The target is a Mop domain-containing protein from Campylobacterales: MNRLKGTVTAISHSGELSLVDVACEGTSLSAFVLEAPEQAPFIRIGNDVWILFKETEVSIAKDFSGELSLRNRFESRITKIRTGELLTELTLDFNGTSIVSIISRRSSDRMGLKVGDQVTGLVKANEITLMEAG

The starting binder is an antibody Fv: VH: QVELVQSGAEVKKPGESLKISCKGSGYSFTQSTIGWVRQAPGKGLEWMGIIHPGLSYTRYSPSFQGQVTISADKSISTAYLQWSSLKASDTAMYYCATTDHHSLTLDYWGQGTLVTVSS VL: DIALTQPASVSGSPGQSITISCTGTSSNIGKNNFISWYQQHPGKAPKLMIYDVSSRPSGVSNRFSGSKSGNTASLTISGLQAEDEADYYCSSVGSNFLTTVFGGGTKLTVL

Modelled complex:
């Protein structure tokens, strides 16, 4: 589980769905929250939160141009690669903080990923969970 | 299309009160922040503060905390900047701006409201 | 106090490339990607040209590009044109991430 700390900077509501902007490591991230505001009272502008997302939900782009619906983009450098039979684990340096991505070995081989490569880690807003920071 | 329309120019004397407005359209007024930016004649931009109308959340630059009041009326999609007692140093152009890409960008700007404070 | 330092003026000839610098600290430039550039023509409201260091809003010419190195952000204008003559402001976030801090501005003159 990746865990980053951030500060809530904006909240948009549509019924029980909220889109929450969070400042994290000098980057703006967004998360969907499927809870009524009274069930997540810690989500207020100016509050610190933990930003949680699974390693398997971090997609990797390399040398990509175009438009992507994934809103959370982690411009990073690969610092470590561990290859198994079916999966590849990537450790990314995102502004001094580590993020872990797990992708298929077929993908990492086809993309020719190496330690030192500049890549973009990608996470959809609906794949992020926000948690109260104590 | 996002549009911010500000109230007209004001000529005031020191010590008078003033409330200027910024009406938003073409986006969800209650779900975006509106910021206020000051520009004194011949000078640079100064960020004054923001309001999130839907959450009634307001944040001020330290330089303007206690000097102005930022407010909003959600029913008419209008933000306000207000002084209880104007000073000659409040003479400036005042812009409102709102976000599009994320909460820390100022993507759309009003046309500006010139406030002149002189005796 | 302005936390971001820009040159007061820069100049260039049509067709040249020019760069406007914005120098701050590790906290507001070096480790911070909330860096934007605004263009302001006389008598007009500012216009967002670059956000998040290097991203261009829709409708902004690809002649405008942003970058940063260390504690200095840069706006580069290639193929300089007469209409590029304006004031340019960089911005970053304040210490609480909920406020914006502007640079002092740079007057670009096209000769």
């Amino acid at each position: 589980m990746n865990r980053l700390k951030g500060t809530v900077t904006a909240i948009s509501h549509s019924g029980e769905l909220s889109l929450v902007d969070v400042a994290c490591e000098g980057t703006s991230l967004s998360a969907f929250v499927l809870e009524a505001p009274e069930q997540a009272p810690f989500i207020r502008i100016g509050n610190d939160v933990w930003i949680l997302f699974k390693e398997t939900e971090v997609s990797i782009a390399k040398d990509f141009s175009g438009e992507l619906s994934l809103r959370n983009r982690f411009e990073s450098r690969i610092t470590k690669i561990r290859t198994g039979e079916l999966l590849t684990e990537l450790t990314l340096d995102f502004n001094g903080t580590s993020i872990v991505s797990i992708i298929s070995r077929r993908s990492s081989d086809r993309m020719g990923l190496k330690v030192g490569d500049q890549v973009t880690g990608l996470v959809k807003a609906n794949e992020i969970t926000l948690m109260e920071a104590g | 299309q996002v549009e911010l329309v500000q109230s007209g120019a004001e000529v005031k004397k020191p010590g008078e009160s003033l409330k200027i407005s910024c009406k938003g359209s073409g986006y969800s007024f209650t779900q975006s922040t509106i910021g206020w930016v000051r520009q004194a004649p011949g000078k640079g931009l100064e960020w004054m503060g923001i309001i999130h109308p839907g959450l009634s959340y307001t944040r001020y630059s330290p330089s303007f905390q206690g000097q102005v009041t930022i407010s909003a009326d959600k029913s008419i999609s209008t933000a306000y900047l207000q002084w209880s007692s104007l000073k000659a140093s409040d003479t400036a152009m005042y812009y409102c701006a709102t976000t599009d890409h994320h909460s820390l960008t100022l993507d759309y700007w009003g046309q500006g409201t010139l406030v002149t404070v002189s005796s | 106090d302005i936390a971001l330092t820009q040159p007061a003026s820069v100049s260039g000839s049509p067709g040249q490339s020019i760069t406007i610098s914005c120098t701050g600290t590790s906290s507001n430039i070096g480790k911070n990607n909330f860096i934007s550039w605004y263009q302001q023509h006389p008598g007009k409201a500012p216009k967002l040209m670059i956000y998040d260091v290097s991203s261009r809003p829709s409708g902004v010419s690809n002649r405008f590009s942003g970058s940063k190195s260390g504690n200095t952000a840069s706006l580069t204008i290639s193929g300089l044109q007469a209409e590029d003559e304006a004031d340019y402001y960089c911005s970053s976030v304040g210490s609480n991430f909920l406020t914006t801090v502007f640079g002092g501005g740079t007057k670009l003159t096209v000769l």

The site covers strand residues Thr7 to His13, Asp21, Ala23, Thr27, Ser28 and Gly46 of the target, with its loop residues Glu25, Gly26, Ile45 and Asn95. Antibody numbering runs sequentially along each chain. All structures and binding outcomes here are computed predictions, not measurements.

## Candidate 1

Q: Light-chain Asn32, in CDR-L1, grazes target Gly26. Is N32Q positive, negative or null for predicted affinity?

A: Negative, most likely. Gln32 cannot be placed with confidence, so the cause is unclear. The start remains the working design.

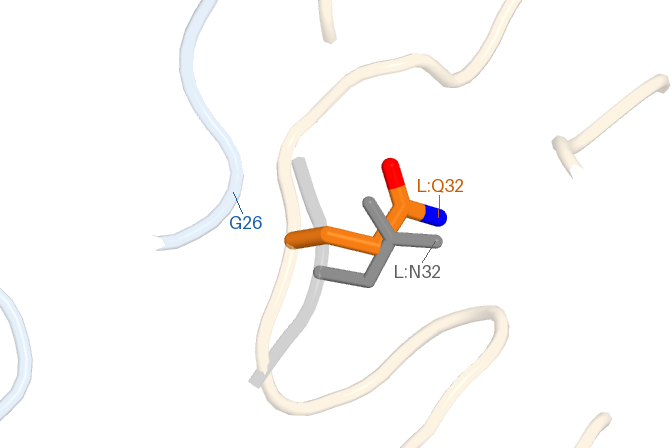
Light-chain N32Q, with the old side chain gray, the new one orange and target Gly26 blue. Only one of the repeated predictions is pictured each time, with dashes for its possible hydrogen bonds; some don't hold up in repeat predictions, and the text doesn't count them.

## Candidate 2

Q: Heavy-chain Leu55, in CDR-H2, rests against target Ile11 and Ile45. What does L55E do to the complex?

A: It is predicted to strengthen it greatly, and is carried forward. Glu55 keeps those contacts and hydrogen-bonds to target His13, probably because its carbon stem suits the isoleucines while its carboxylate reaches the histidine.

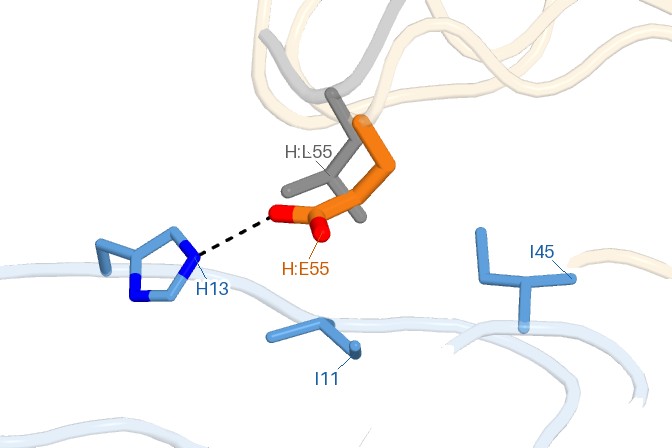
Heavy-chain L55E with target Ile11, His13 and Ile45.

## Candidate 3

Q: Heavy-chain Gln31, in CDR-H1, touches target Ser12 and His13 and hydrogen-bonds to the latter's backbone. Is Q31N bad news for binding?

A: No, the prediction is good news, and the mutation stays. Asn31 stops packing against His13 but retains that bond, and its backbone now bonds to Ser12. The shorter amide may fit this strand better.

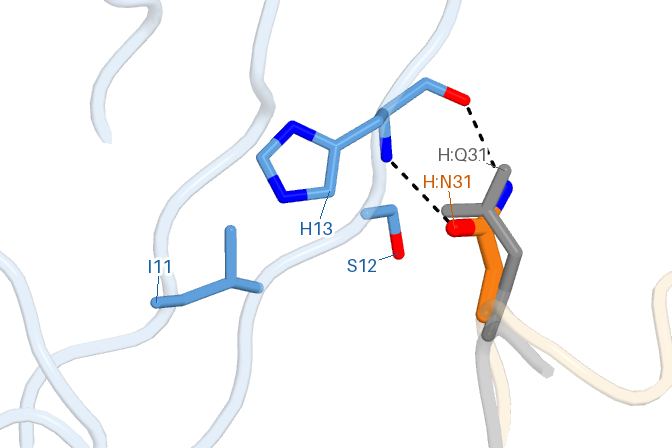
Heavy-chain Q31N with target Ile11, Ser12 and His13.

## Candidate 4

Q: Light-chain Leu98, in CDR-L3, leans on target Thr9. How does L98V rate for predicted affinity?

A: Negative, most likely. Val98 only brushes target Ile45 and Gly46. Valine seems too short to cover Thr9, and new heavy-chain contacts do not compensate.

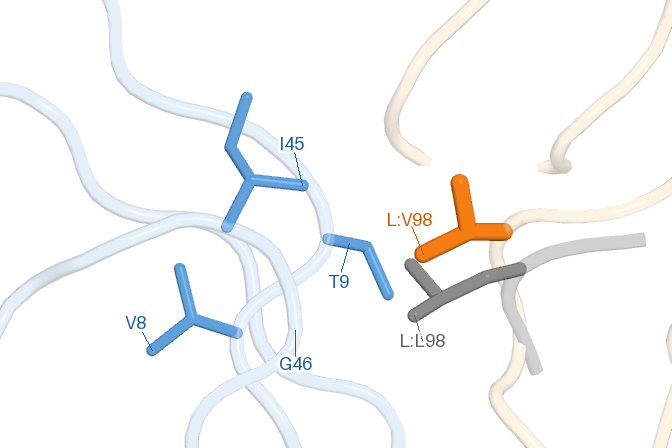
Light-chain L98V with target Val8, Thr9, Ile45 and Gly46.

## Candidate 5

Q: Light-chain Asn96, in CDR-L3, skims target Thr7. What does N96D do to the modelled strength of the complex?

A: Nothing notable, so it is not kept. Asp96 is equally peripheral, which probably leaves its charge with little influence.

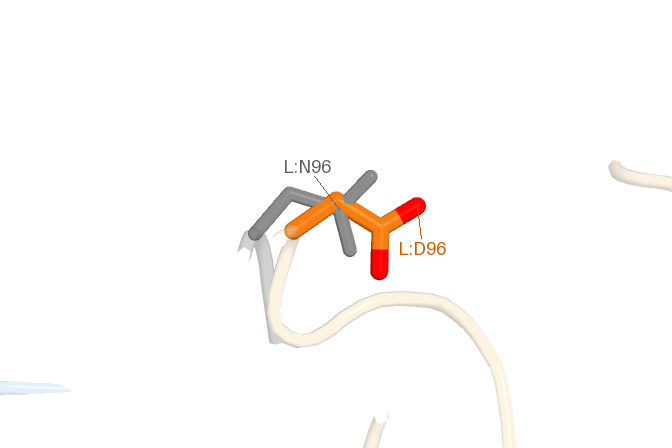
Light-chain N96D, with no target residue near enough to draw.

## Candidate 6

Q: In CDR-L1, light-chain Lys31 grazes target Glu25 and Gly26, while light-chain Asn33 hydrogen-bonds to target Thr27 and, backbone to backbone, Gly26. Is K31Y/N33S bad news for predicted binding?

A: Yes, very bad news. Tyr31 lies against Glu25 and Gly26, and Ser33 keeps the backbone pairing but trades Thr27 for further bonding to Gly26. Losing a positive charge near Glu25 may hurt, though neither mutation is tested alone.

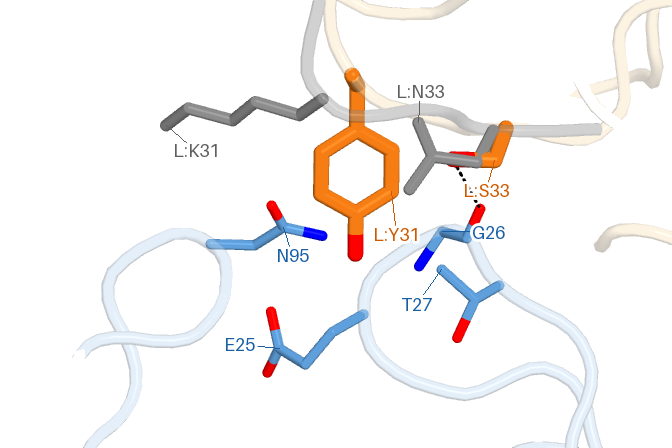
Light-chain K31Y/N33S with target Glu25, Gly26, Thr27 and Asn95.

## Candidate 7

Q: In CDR-H1, heavy-chain Asn31 bonds to target Ser12 and His13, while heavy-chain Ile34 has no lasting target contact. Is N31E/I34L positive, negative or null for predicted affinity?

A: Strongly negative. Glu31 retains the bonds and adds packing against His13, and Leu34 stays off the target. The contacts do not explain the drop.

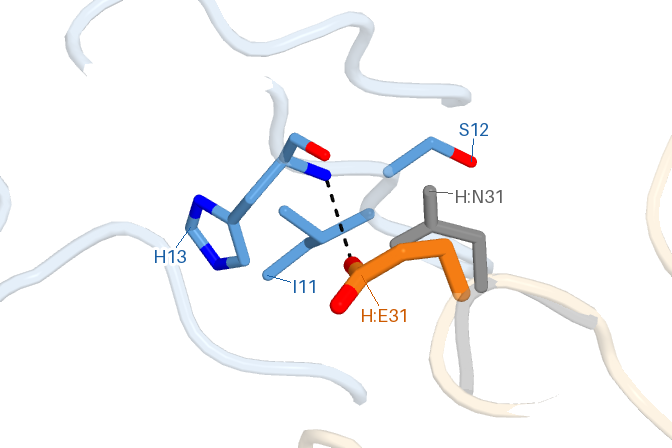
Heavy-chain N31E with target Ile11, Ser12 and His13.

## Candidate 8

Q: Heavy-chain Glu55 touches target Ile11 and Ile45 and bonds to His13. What does E55L do to the complex?

A: It is expected to weaken it, so Glu55 stays. Leucine preserves the packing, but its side chain cannot hydrogen-bond, suggesting that the His13 link is glutamate's advantage.

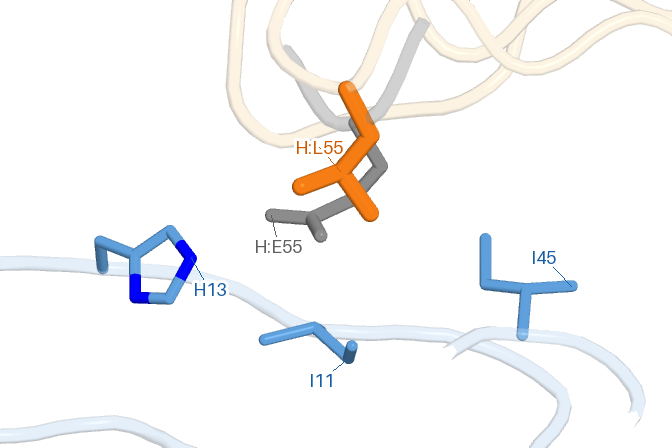
Heavy-chain E55L with target Ile11, His13 and Ile45.

## Candidate 9

Q: Heavy-chain Thr99, in CDR-H3, makes no persistent target contact, and light-chain Phe97, in CDR-L3, sits on target Ala23. Is T99V/F97Y bad news for predicted binding?

A: No, it's good news, and both mutations join the working design. Tyr97 keeps Ala23, reaches target Gly26 and bonds to its backbone, while heavy-chain His101 now meets target Ala10. The added hydroxyl is a plausible cause, but Val99, still off the target, could help by shaping its loop.

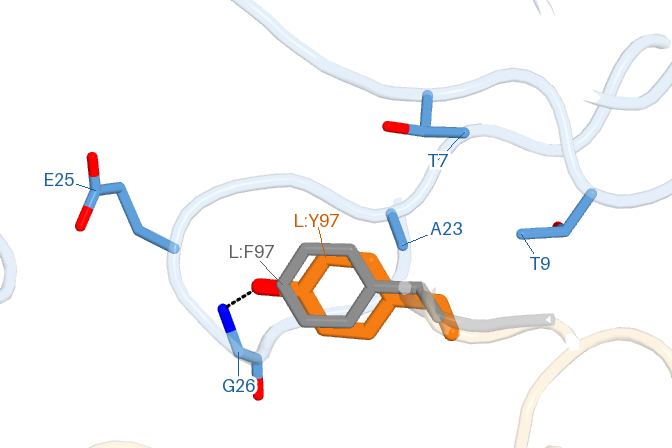
Light-chain F97Y with target Thr7, Thr9, Ala23, Glu25 and Gly26.

## Candidate 10

Q: Heavy-chain His52, in CDR-H2, bonds to target Ile11's backbone and touches Ile45, while light-chain Asn33 bonds to target Gly26. How does H52Q/N33S rate for predicted affinity?

A: Null, most likely, and neither is kept. Gln52 bonds to target Thr9's backbone instead and touches Ala10 and Ile45, while Ser33 holds Gly26. Comparable polar contacts seem to replace the old ones.

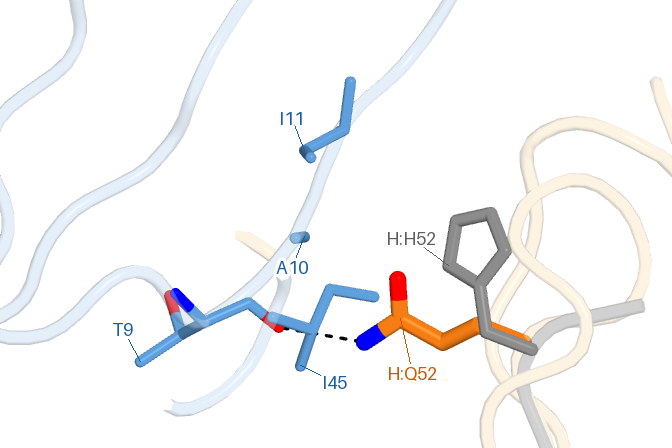
Heavy-chain H52Q with target Thr9, Ala10, Ile11 and Ile45.

## Candidate 11

Q: Light-chain Asn33 bonds to target Gly26, and light-chain Leu98 covers target Thr9 and Ile45. What does N33Y/L98P do to the complex?

A: It sharply weakens predicted binding. Tyr33 rests on Gly26 and bonds only through its backbone, Pro98 loses Thr9, and light-chain Tyr97 leaves Gly26 for target Thr7 and Thr9. Proline may distort CDR-L3, though the two effects cannot be separated.

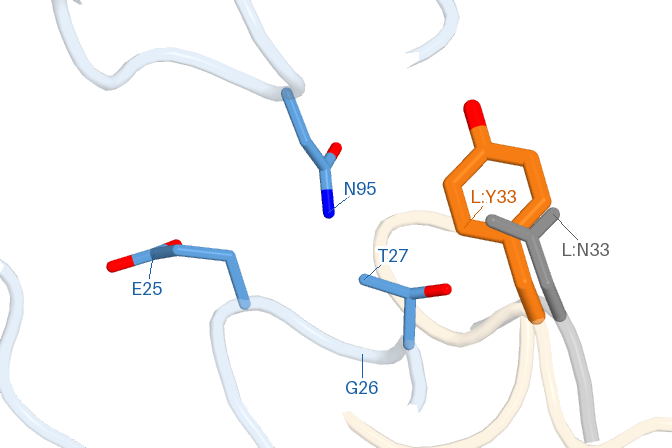
Light-chain N33Y with target Glu25, Gly26, Thr27 and Asn95.

## Candidate 12

Q: Heavy-chain His101, in CDR-H3, lies against target Ala10. May I ask whether H101W is bad news for binding?

A: Yes, the prediction is bad news. Trp101 meets target Asp21 and Arg71 instead, and packing against target His13 and Gly26 diminishes. The larger ring may nudge the antibody out of position.

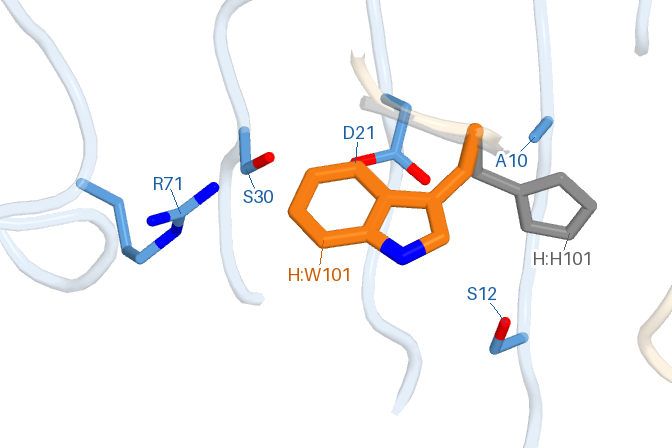
Heavy-chain H101W with target Ala10, Ser12, Asp21, Ser30 and Arg71.

## Candidate 13

Q: Heavy-chain Leu104, in CDR-H3, just reaches target Thr9. Is L104V positive, negative or null for predicted affinity?

A: Negative, most likely. Val104 loses that faint contact, and its shorter, beta-branched side chain may also support the loop less well.

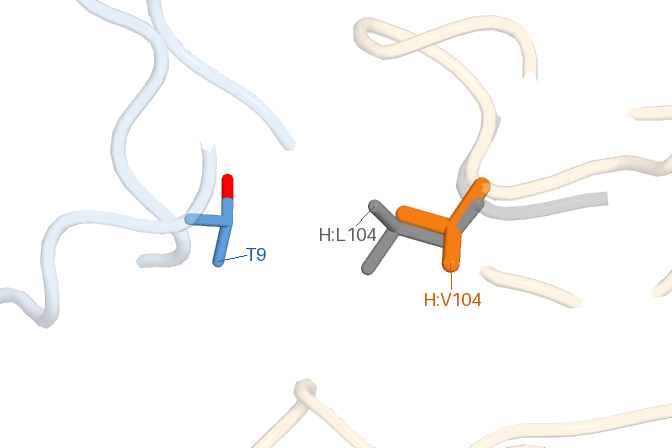
Heavy-chain L104V with target Thr9.

## Candidate 14

Q: Heavy-chain His102, in CDR-H3, holds target Ser28 by packing and a backbone hydrogen bond, while light-chain Asn32 brushes target Gly26. What does H102K/N32T do to modelled binding strength?

A: Nothing notable, so the working design stands. Lys102 and Thr32 reproduce those contacts, which may be why little changes despite some losses elsewhere.

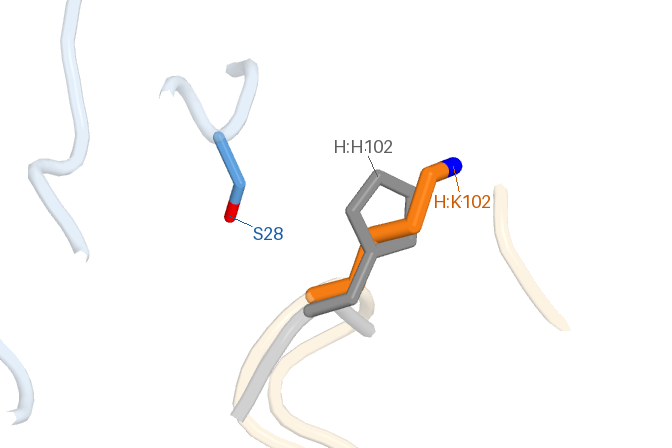
Heavy-chain H102K with target Ser28.

## Candidate 15

Q: Light-chain Asn33 bonds to target Gly26 through both backbone and side chain. Is N33Q bad news for predicted binding?

A: No, neither good nor bad, and Asn33 stays. Gln33 swaps the side-chain bond for packing but keeps the backbone pairing, which probably matters more.

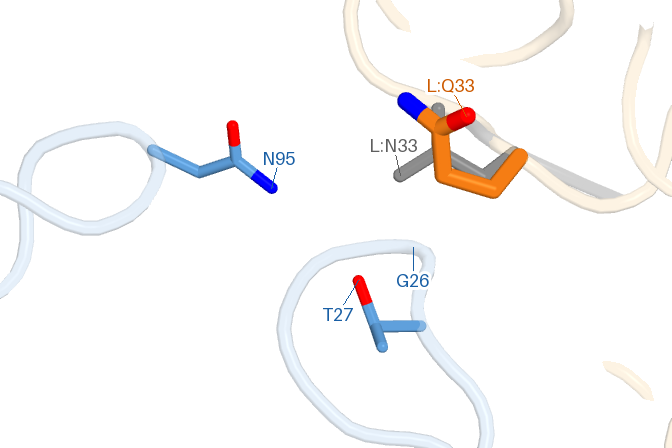
Light-chain N33Q with target Gly26, Thr27 and Asn95.

## What the target wants

The best design carries heavy-chain Q31N/L55E/T99V and light-chain F97Y. Its interface is confidently modelled, and it is predicted to bind far better than the start.

Its sequence is: VH: QVELVQSGAEVKKPGESLKISCKGSGYSFTNSTIGWVRQAPGKGLEWMGIIHPGESYTRYSPSFQGQVTISADKSISTAYLQWSSLKASDTAMYYCATVDHHSLTLDYWGQGTLVTVSS VL: DIALTQPASVSGSPGQSITISCTGTSSNIGKNNFISWYQQHPGKAPKLMIYDVSSRPSGVSNRFSGSKSGNTASLTISGLQAEDEADYYCSSVGSNYLTTVFGGGTKLTVL

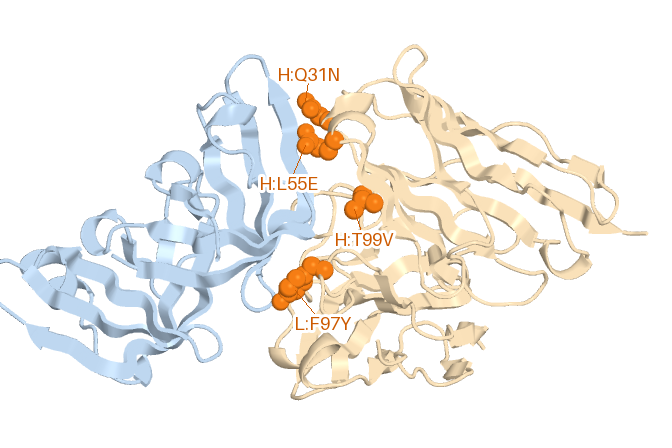
The final complex, with the target pale blue, the binder pale orange and side chains that differ from the start as orange spheres.

On the heavy chain, the predictions favor glutamate at 55, spanning target Ile11 and Ile45 to bond with His13, and a short amide at 31 beside target Ser12. Heavy-chain His52 and Tyr57 also cover Ile45, while position 102 holds target Ser28 and appears to accept histidine or lysine.

On the light chain, they favor aromatic Phe34 and Tyr97 over target Ala23 and Gly26, although Tyr97 is tested only alongside heavy-chain Val99. They also favor backbone pairing from light-chain 33 to Gly26, and a leucine at light-chain 98 that reaches target Thr9.

They disfavor valine at light-chain 98 or heavy-chain 104, tryptophan at heavy-chain 101 and glutamine at light-chain 32. The largest predicted losses come from paired mutations: heavy-chain N31E/I34L, light-chain K31Y/N33S and light-chain N33Y/L98P.